Engineer: The target is the PH domain of Drosophila melanogaster tyrosine-protein kinase Btk: DVVKSGSMVKRAQNKKRFTPVNYKHRWFELTKRTFSYFDVENVERRRERGRIHLKGVRLVEEATVSGEGGDPFAPDGYPFQVGYCEISASANSHQLENGNGGGSGVGIEGQQSGRAVPQYTLYVIANSEKERSEWIRAIRQVCE

The starting nanobody, numbered sequentially along its chain, is: EVQLVESGGGLVQAGGSLRLSCVASGIISRKKIIAWYRQPPGNERDWVATIFGRLAFYADSVKGRFTVSRDNAKNTLYLQMNSLEPEDTATYYCWDNGRQIWGQGTLVTVSS

Predicted structure:
Amino acid sequence: DVVKSGSMVKRAQNKKRFTPVNYKHRWFELTKRTFSYFDVENVERRRERGRIHLKGVRLVEEATVSGEGGDPFAPDGYPFQVGYCEISASANSHQLENGNGGGSGVGIEGQQSGRAVPQYTLYVIANSEKERSEWIRAIRQVCE
Amino acid sequence: EVQLVESGGGLVQAGGSLRLSCVASGIISRKKIIAWYRQPPGNERDWVATIFGRLAFYADSVKGRFTVSRDNAKNTLYLQMNSLEPEDTATYYCWDNGRQIWGQGTLVTVSS
């Protein structure tokens, strides 16, 4: 059922500063319906820390640092971002404090297709350019 | 083809220190997530520490006692373990996230 999985580093939601405490190591799983991340603490029984329903995804793209102070940890990896909206009250299983649910204030404008602009952004750092491209492609494929 | 070889395990008294090494047979990029896990006897494999570039992450149970570091010139990941407790007894494994491979493990036994 899992289409793609692997560990990546993400930025905690609702944090504006780029400090080490605001980054988390998570295990990610992509299914046909969800993009979820888990604690890495126990390999056999990972606890889910957040879930994005793919029907709410509005964009998936490489993330770049431009015009501002930048993310000092982006040179250590290959960042991308997932812009999304919450789908329903039952989909609010991401009610973790700083790890999901909150907006970062870095919204990418939604397209004029009549869909809502993203309410939230998940900022993720992949381990290689190839891995970043594969994640972006895989997520986009499932969202079609 | 990459293999990971852990070493440095052994028997140590509580309060002691050990340094584990994980040597890769291939090139390890400094931008990869590389981690230490441990498996206590009869239990599941638990995360210990992760290094990713300049970022290091630790399980709550080892914060302040363990330090992970990387020597990219030697393709080696280190785990410095201080103030060891009997609960740290486990087989310690290195994990290369990008290749999704484990090392064969090195046994650490902490006696009380």

Analyst: All structures and changes in binding here come from computation rather than measurement.

Engineer: The first round makes Ile33→Ser, Thr50→Ser, Phe57→Gln and Gln100→Ile in the binder. On the target, Ile33 touches Ser7, Met8, His25 and Asn127, Thr50 hydrogen-bonds to His25, Phe57 covers Val9 and Tyr23 through His25, and Gln100 bonds to Ser5's backbone. True or false: these would boost affinity.

Analyst: False; predicted affinity falls sharply, and no reliable pose emerges. Losing nonpolar surface around the target's His25 may matter, but the mutations can't be judged separately. The starting design remains our template.

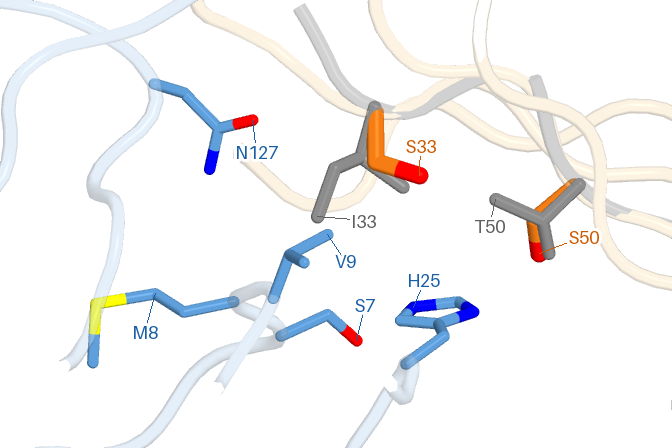
Ile33→Ser and Thr50→Ser are overlaid on the earlier pose near the target's Ser7, His25 and Asn127, with old side chains gray, new ones orange and target residues blue. Dashes in these pictures mark polar contacts in a single prediction; the text follows the consensus of the predictions, so the two can differ.

Engineer: Would Gln100→Lys alone, at the CDR3 position bonded to the target's Ser5, likely compromise the binder's hold?

Analyst: Yes, it is predicted to loosen, so the template stays. Losing that bond could contribute, but the pose is too uncertain to tell.

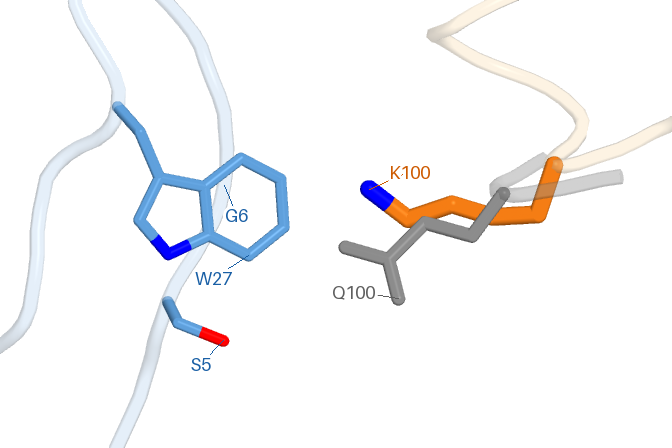
Gln100→Lys is shown beside the target's Ser5, Gly6 and Trp27.

Engineer: Lys31 in CDR1 rests against the target's Asp76 and hydrogen-bonds to Tyr78. How would you describe the impact of Lys31→Arg with Thr50→Val, at the His25 contact?

Analyst: Negative, the prediction says, with no dependable pose, so neither is kept. Arginine is bulkier and valine lacks threonine's hydroxyl; either might be responsible.

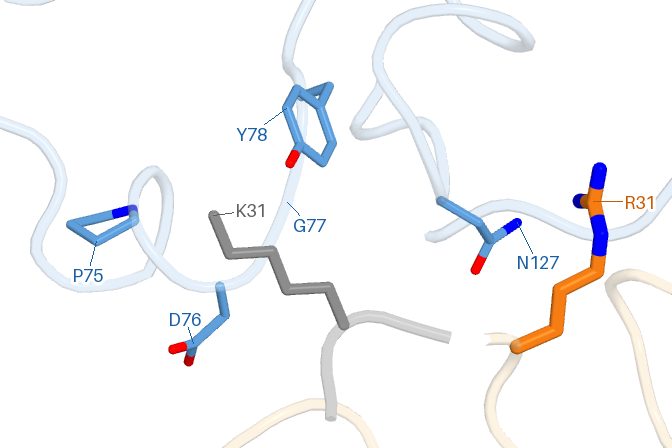
Lys31→Arg is overlaid on the earlier pose near the target's Asp76 and Tyr78.

Engineer: Assume Lys32→Asn, Ile33→Leu, Gly98→Ala and Gln100→Lys are introduced. Lys32 grazes the target's Asn127, Ile33 and Gln100 sit as before, and Gly98 has no lasting contact. Is binding predicted to drop?

Analyst: No, it's predicted to rise, and this becomes the template. Lys100 forms a salt bridge with the target's Glu131, Leu33 keeps only the His25 contact, and Asn32 and Ala98 brush Asn127. Some bonds disappear, including Lys31's to the target's Tyr78. The bridge may help, but Lys100 alone fared worse, so its effect seems to depend on its companions.

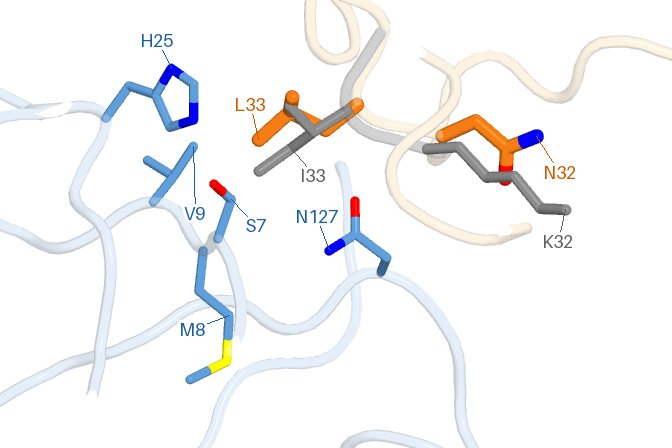
Ile33→Leu and Lys32→Asn are shown near the target's Ser7, His25 and Asn127.

Engineer: Arg30 in CDR1 now has a salt bridge with the target's Asp76. Compared with the template, does Arg30→Asn improve binding?

Analyst: Yes, predicted binding improves, and we keep it. Asn30 only skims Asp76, while Ala98 settles against the target's Asn127. Perhaps the shorter side chain lets the loops seat better, and an exposed salt bridge can be worth little.

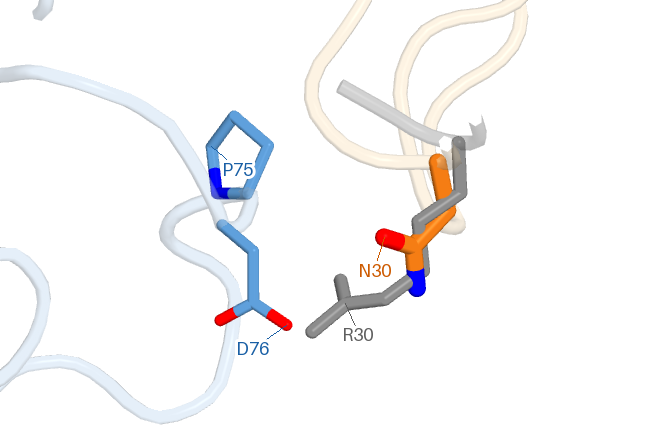
Arg30→Asn is shown beside the target's Pro75 and Asp76.

Engineer: Ser29 and Ile34 in CDR1 make no steady contact with the target. True or false: Ser29→Thr with Ile34→Leu would boost affinity.

Analyst: False; computed affinity goes down, and the pair is dropped. Neither new residue engages the target, so contacts don't explain this.

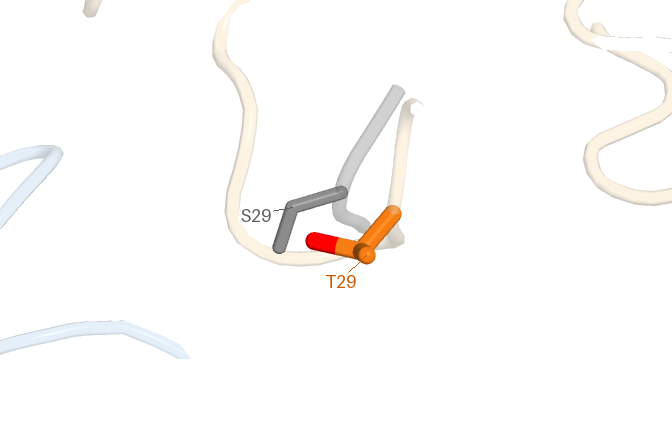
Ser29→Thr is shown with no target residue close enough to draw.

Engineer: Phe52 in CDR2 lies against the target's Val9, Pro75 and Ile125, and Ala98 against Asn127. Would Phe52→Met with Ala98→Leu likely compromise the hold?

Analyst: Yes, the modelled hold weakens, so the template stands. Both keep their partners, though hydrogen bonds nearby rearrange. Flexible methionine may fill that nonpolar patch less well than a flat ring, or leucine may crowd Asn127.

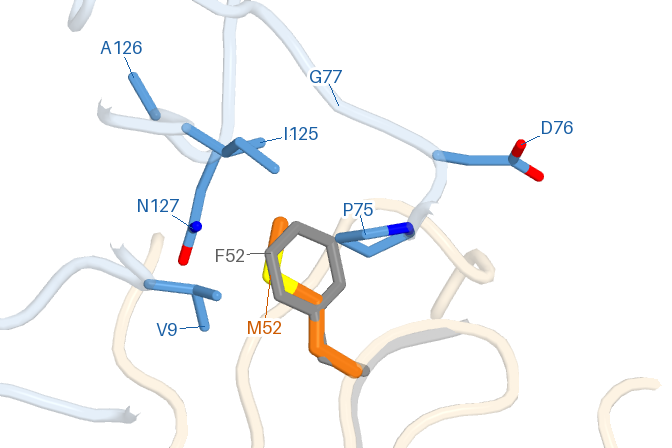
Phe52→Met is shown among the target's Val9, Pro75 and Ile125.

Engineer: Asn97 in CDR3 hydrogen-bonds to the target's Ser7 backbone and to Asn127. How would you describe the impact of Asn97→Thr?

Analyst: Strongly negative in the prediction, so Asn97 stays. Threonine touches Ser7 but makes neither bond, and Lys31 loses its contacts with the target's Gly77 and Asn127. Asparagine's amide probably spans a gap that a shorter, branched side chain cannot.

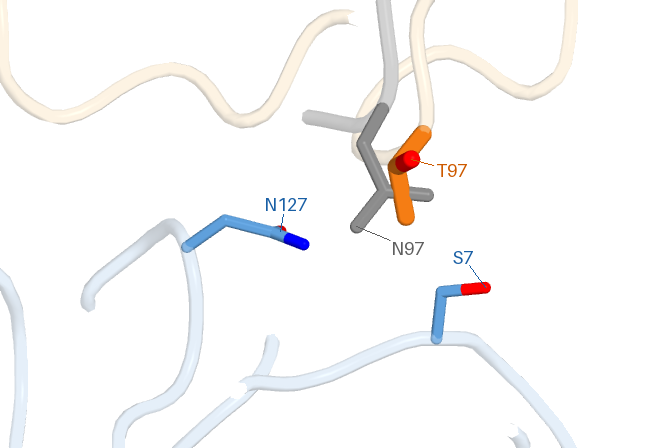
Asn97→Thr is shown with the target's Ser7 and Asn127.

Engineer: Thr50 in CDR2 both presses against the target's His25 and hydrogen-bonds to it. Assume Thr50→Asn is introduced. Is binding predicted to drop?

Analyst: Yes, steeply, and it is discarded. No trustworthy pose remains. Asparagine can hydrogen-bond too, so the site probably needs threonine's particular shape and hydroxyl placement.

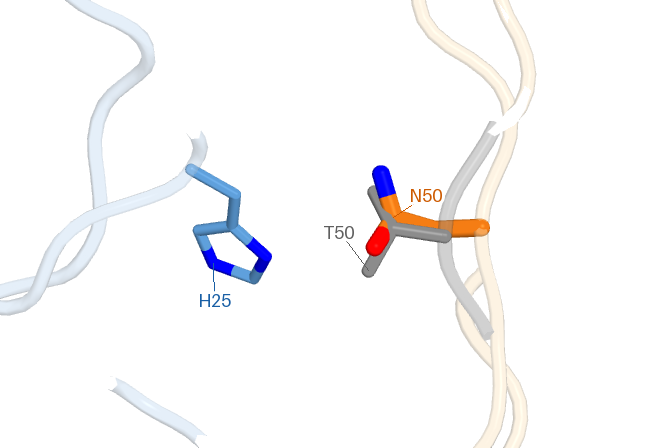
Thr50→Asn is overlaid on the earlier pose beside the target's His25.

Engineer: Next come Asn32→Ser, Leu33→Ser, Thr50→Ile and Ala59→Val. On the target, Asn32 grazes Asn127, Leu33 and Thr50 meet His25, and Ala59 touches Glu41. Does this version improve on the template?

Analyst: No, predicted binding declines greatly, and none is kept. The pose is unresolved. Disturbing both of those His25 contacts is a plausible cause, though nothing isolates it.

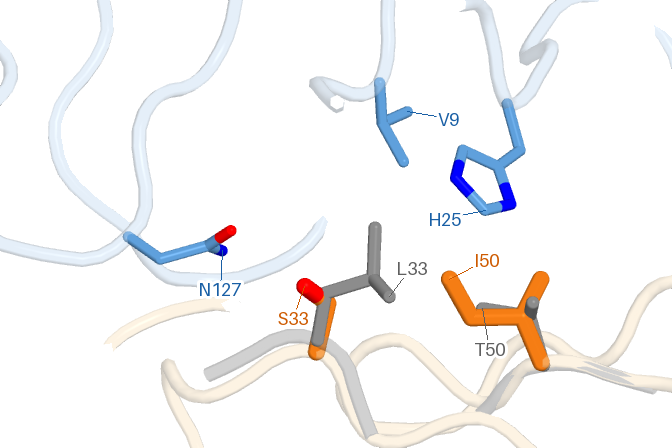
Leu33→Ser and Thr50→Ile are overlaid on the earlier pose near the target's Val9, His25 and Asn127.

Engineer: Leu55 in CDR2 nestles against the target's Pro20, Tyr23 and Pro75, while Leu33, Thr50 and Phe52 keep their contacts. True or false: Leu33→Glu, Thr50→Asp, Phe52→Asn and Leu55→Ile would boost affinity.

Analyst: False; expected affinity plunges, with no credible pose, and the template holds. Burying charged and polar groups against largely nonpolar surface probably costs too much lost hydration.

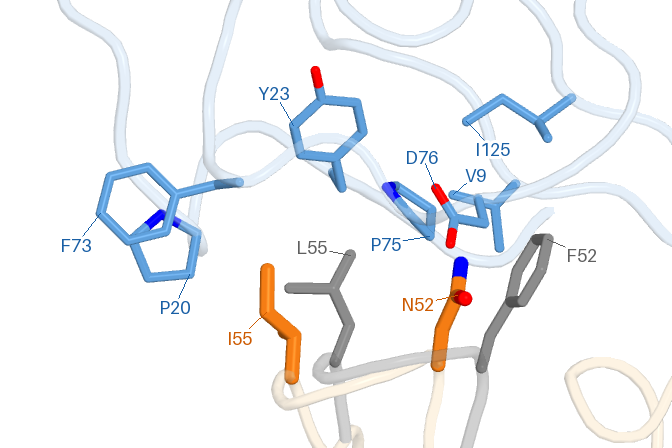
Phe52→Asn and Leu55→Ile are overlaid on the earlier pose near the target's Val9, Pro20, Tyr23, Pro75 and Ile125.

Engineer: Asn30 skims the target's Asp76, Lys100 pairs with Glu131, and Ile34 and Ala56 have no stable partners. Would Asn30→Asp, Ile34→Leu, Ala56→Lys and Lys100→Gln likely compromise the hold?

Analyst: Unlikely; the predicted hold stays about the same, and the template is unchanged. Asp30 still skims Asp76, and the other three make no steady contact. The Glu131 bridge therefore looks dispensable, unless another mutation compensates.

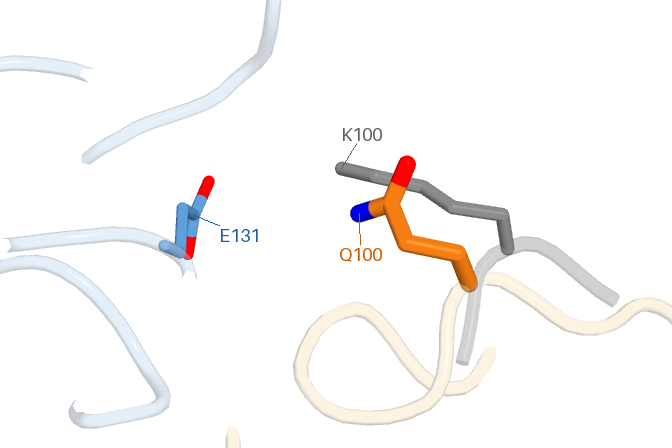
Lys100→Gln is shown beside the target's Glu131.

Engineer: How would you describe the impact of Ile34→Leu with Ala56→Thr, at those same noncontacting positions in CDR1 and CDR2?

Analyst: Positive, by prediction, and both enter the template. Neither engages the target, but the binder's framework Asp46 gains contact with the target's Glu41 and a bond to Asn42's backbone. The effect may be indirect, and Leu34's mixed history prevents crediting it alone.

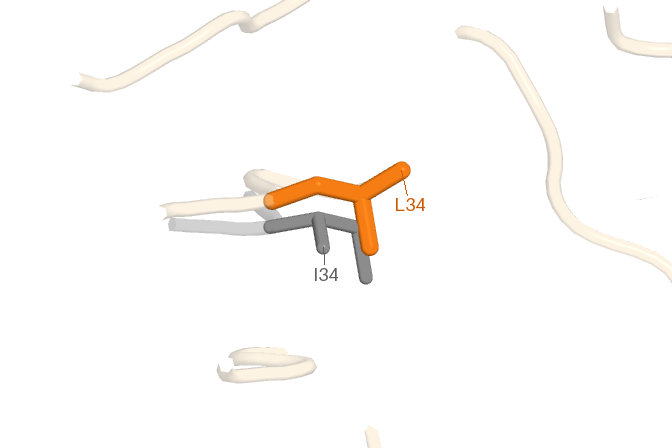
Ile34→Leu is shown with no target residue near enough to draw.

Engineer: Assume Asn30→Trp and Phe57→Ser are introduced. Asn30 lies at the edge of the target's Asp76, and Phe57 covers Val9, Tyr23, Lys24 and His25. Is binding predicted to drop?

Analyst: Yes, it's predicted to drop a long way, so both are set aside. Trp30 leans on Asp76, but Ser57 loses all steady contact. Removing the ring from those strands is the likelier cause, though tryptophan may contribute.

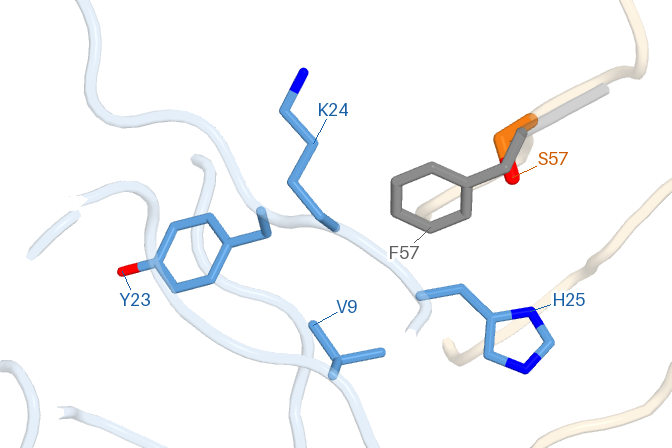
Phe57→Ser is shown against the target's Val9, Tyr23, Lys24 and His25.

Engineer: Phe52 still sits on the target's Val9, Pro75 and Ile125. Compared with the template, does Phe52→Tyr improve binding?

Analyst: No, modelled binding is far weaker, and Phe52 stays. Tyrosine keeps those contacts and adds a hydrogen bond to the target's Ala126 backbone, but Lys31 loses its bond to Asn127, and Asp46 lets go of Glu41 and Asn42. Accommodating the hydroxyl may shift the whole binder.

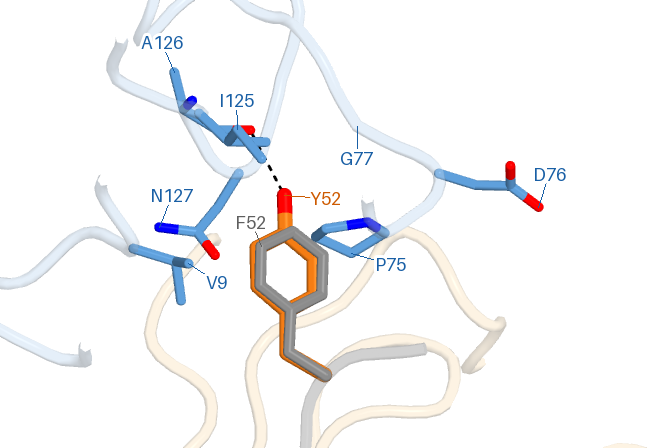
Phe52→Tyr is shown among the target's Val9, Pro75, Ile125 and Ala126.

Engineer: Which design comes out best?

Analyst: The one carrying Arg30→Asn, Lys32→Asn, Ile33→Leu, Ile34→Leu, Ala56→Thr, Gly98→Ala and Gln100→Lys. It is predicted to bind far better than the start, with a confidently modelled interface: EVQLVESGGGLVQAGGSLRLSCVASGIISNKNLLAWYRQPPGNERDWVATIFGRLTFYADSVKGRFTVSRDNAKNTLYLQMNSLEPEDTATYYCWDNARKIWGQGTLVTVSS

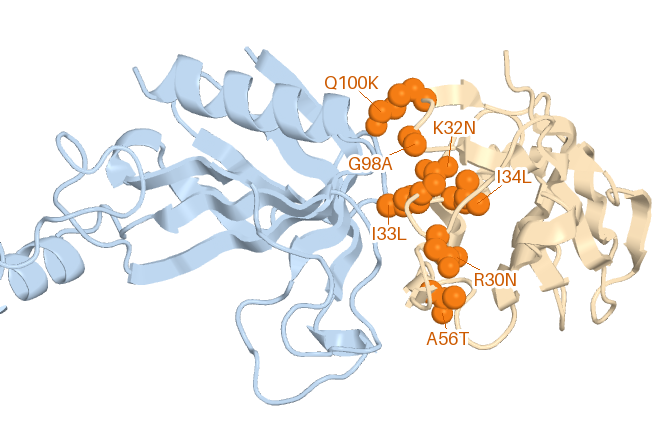
The final complex shows the target pale blue, the binder pale orange and side chains that differ from the start as orange spheres.

Engineer: What does this target want from a binder?

Analyst: The predictions favor a nonpolar CDR2 face: Phe52 on the target's Val9, Pro75 and Ile125, Phe57 across Val9 and Tyr23 through His25, and Leu55 by Pro20 and Tyr23. They also favor precise polar contacts, with Thr50's hydroxyl at the target's His25 and Asn97's amide between Ser7 and Asn127. Single mutations support Phe52, Thr50 and Asn97 most directly, while evidence for Phe57, Leu55 and a nonpolar residue at 33 comes from combinations.

At the rim, asparagine is preferred to arginine at binder position 30, and Lys100's salt bridge appears optional. The predictions argue against replacing Thr50, shortening Asn97, stripping the ring from 57, or adding polar groups at 52, even one that gains a hydrogen bond.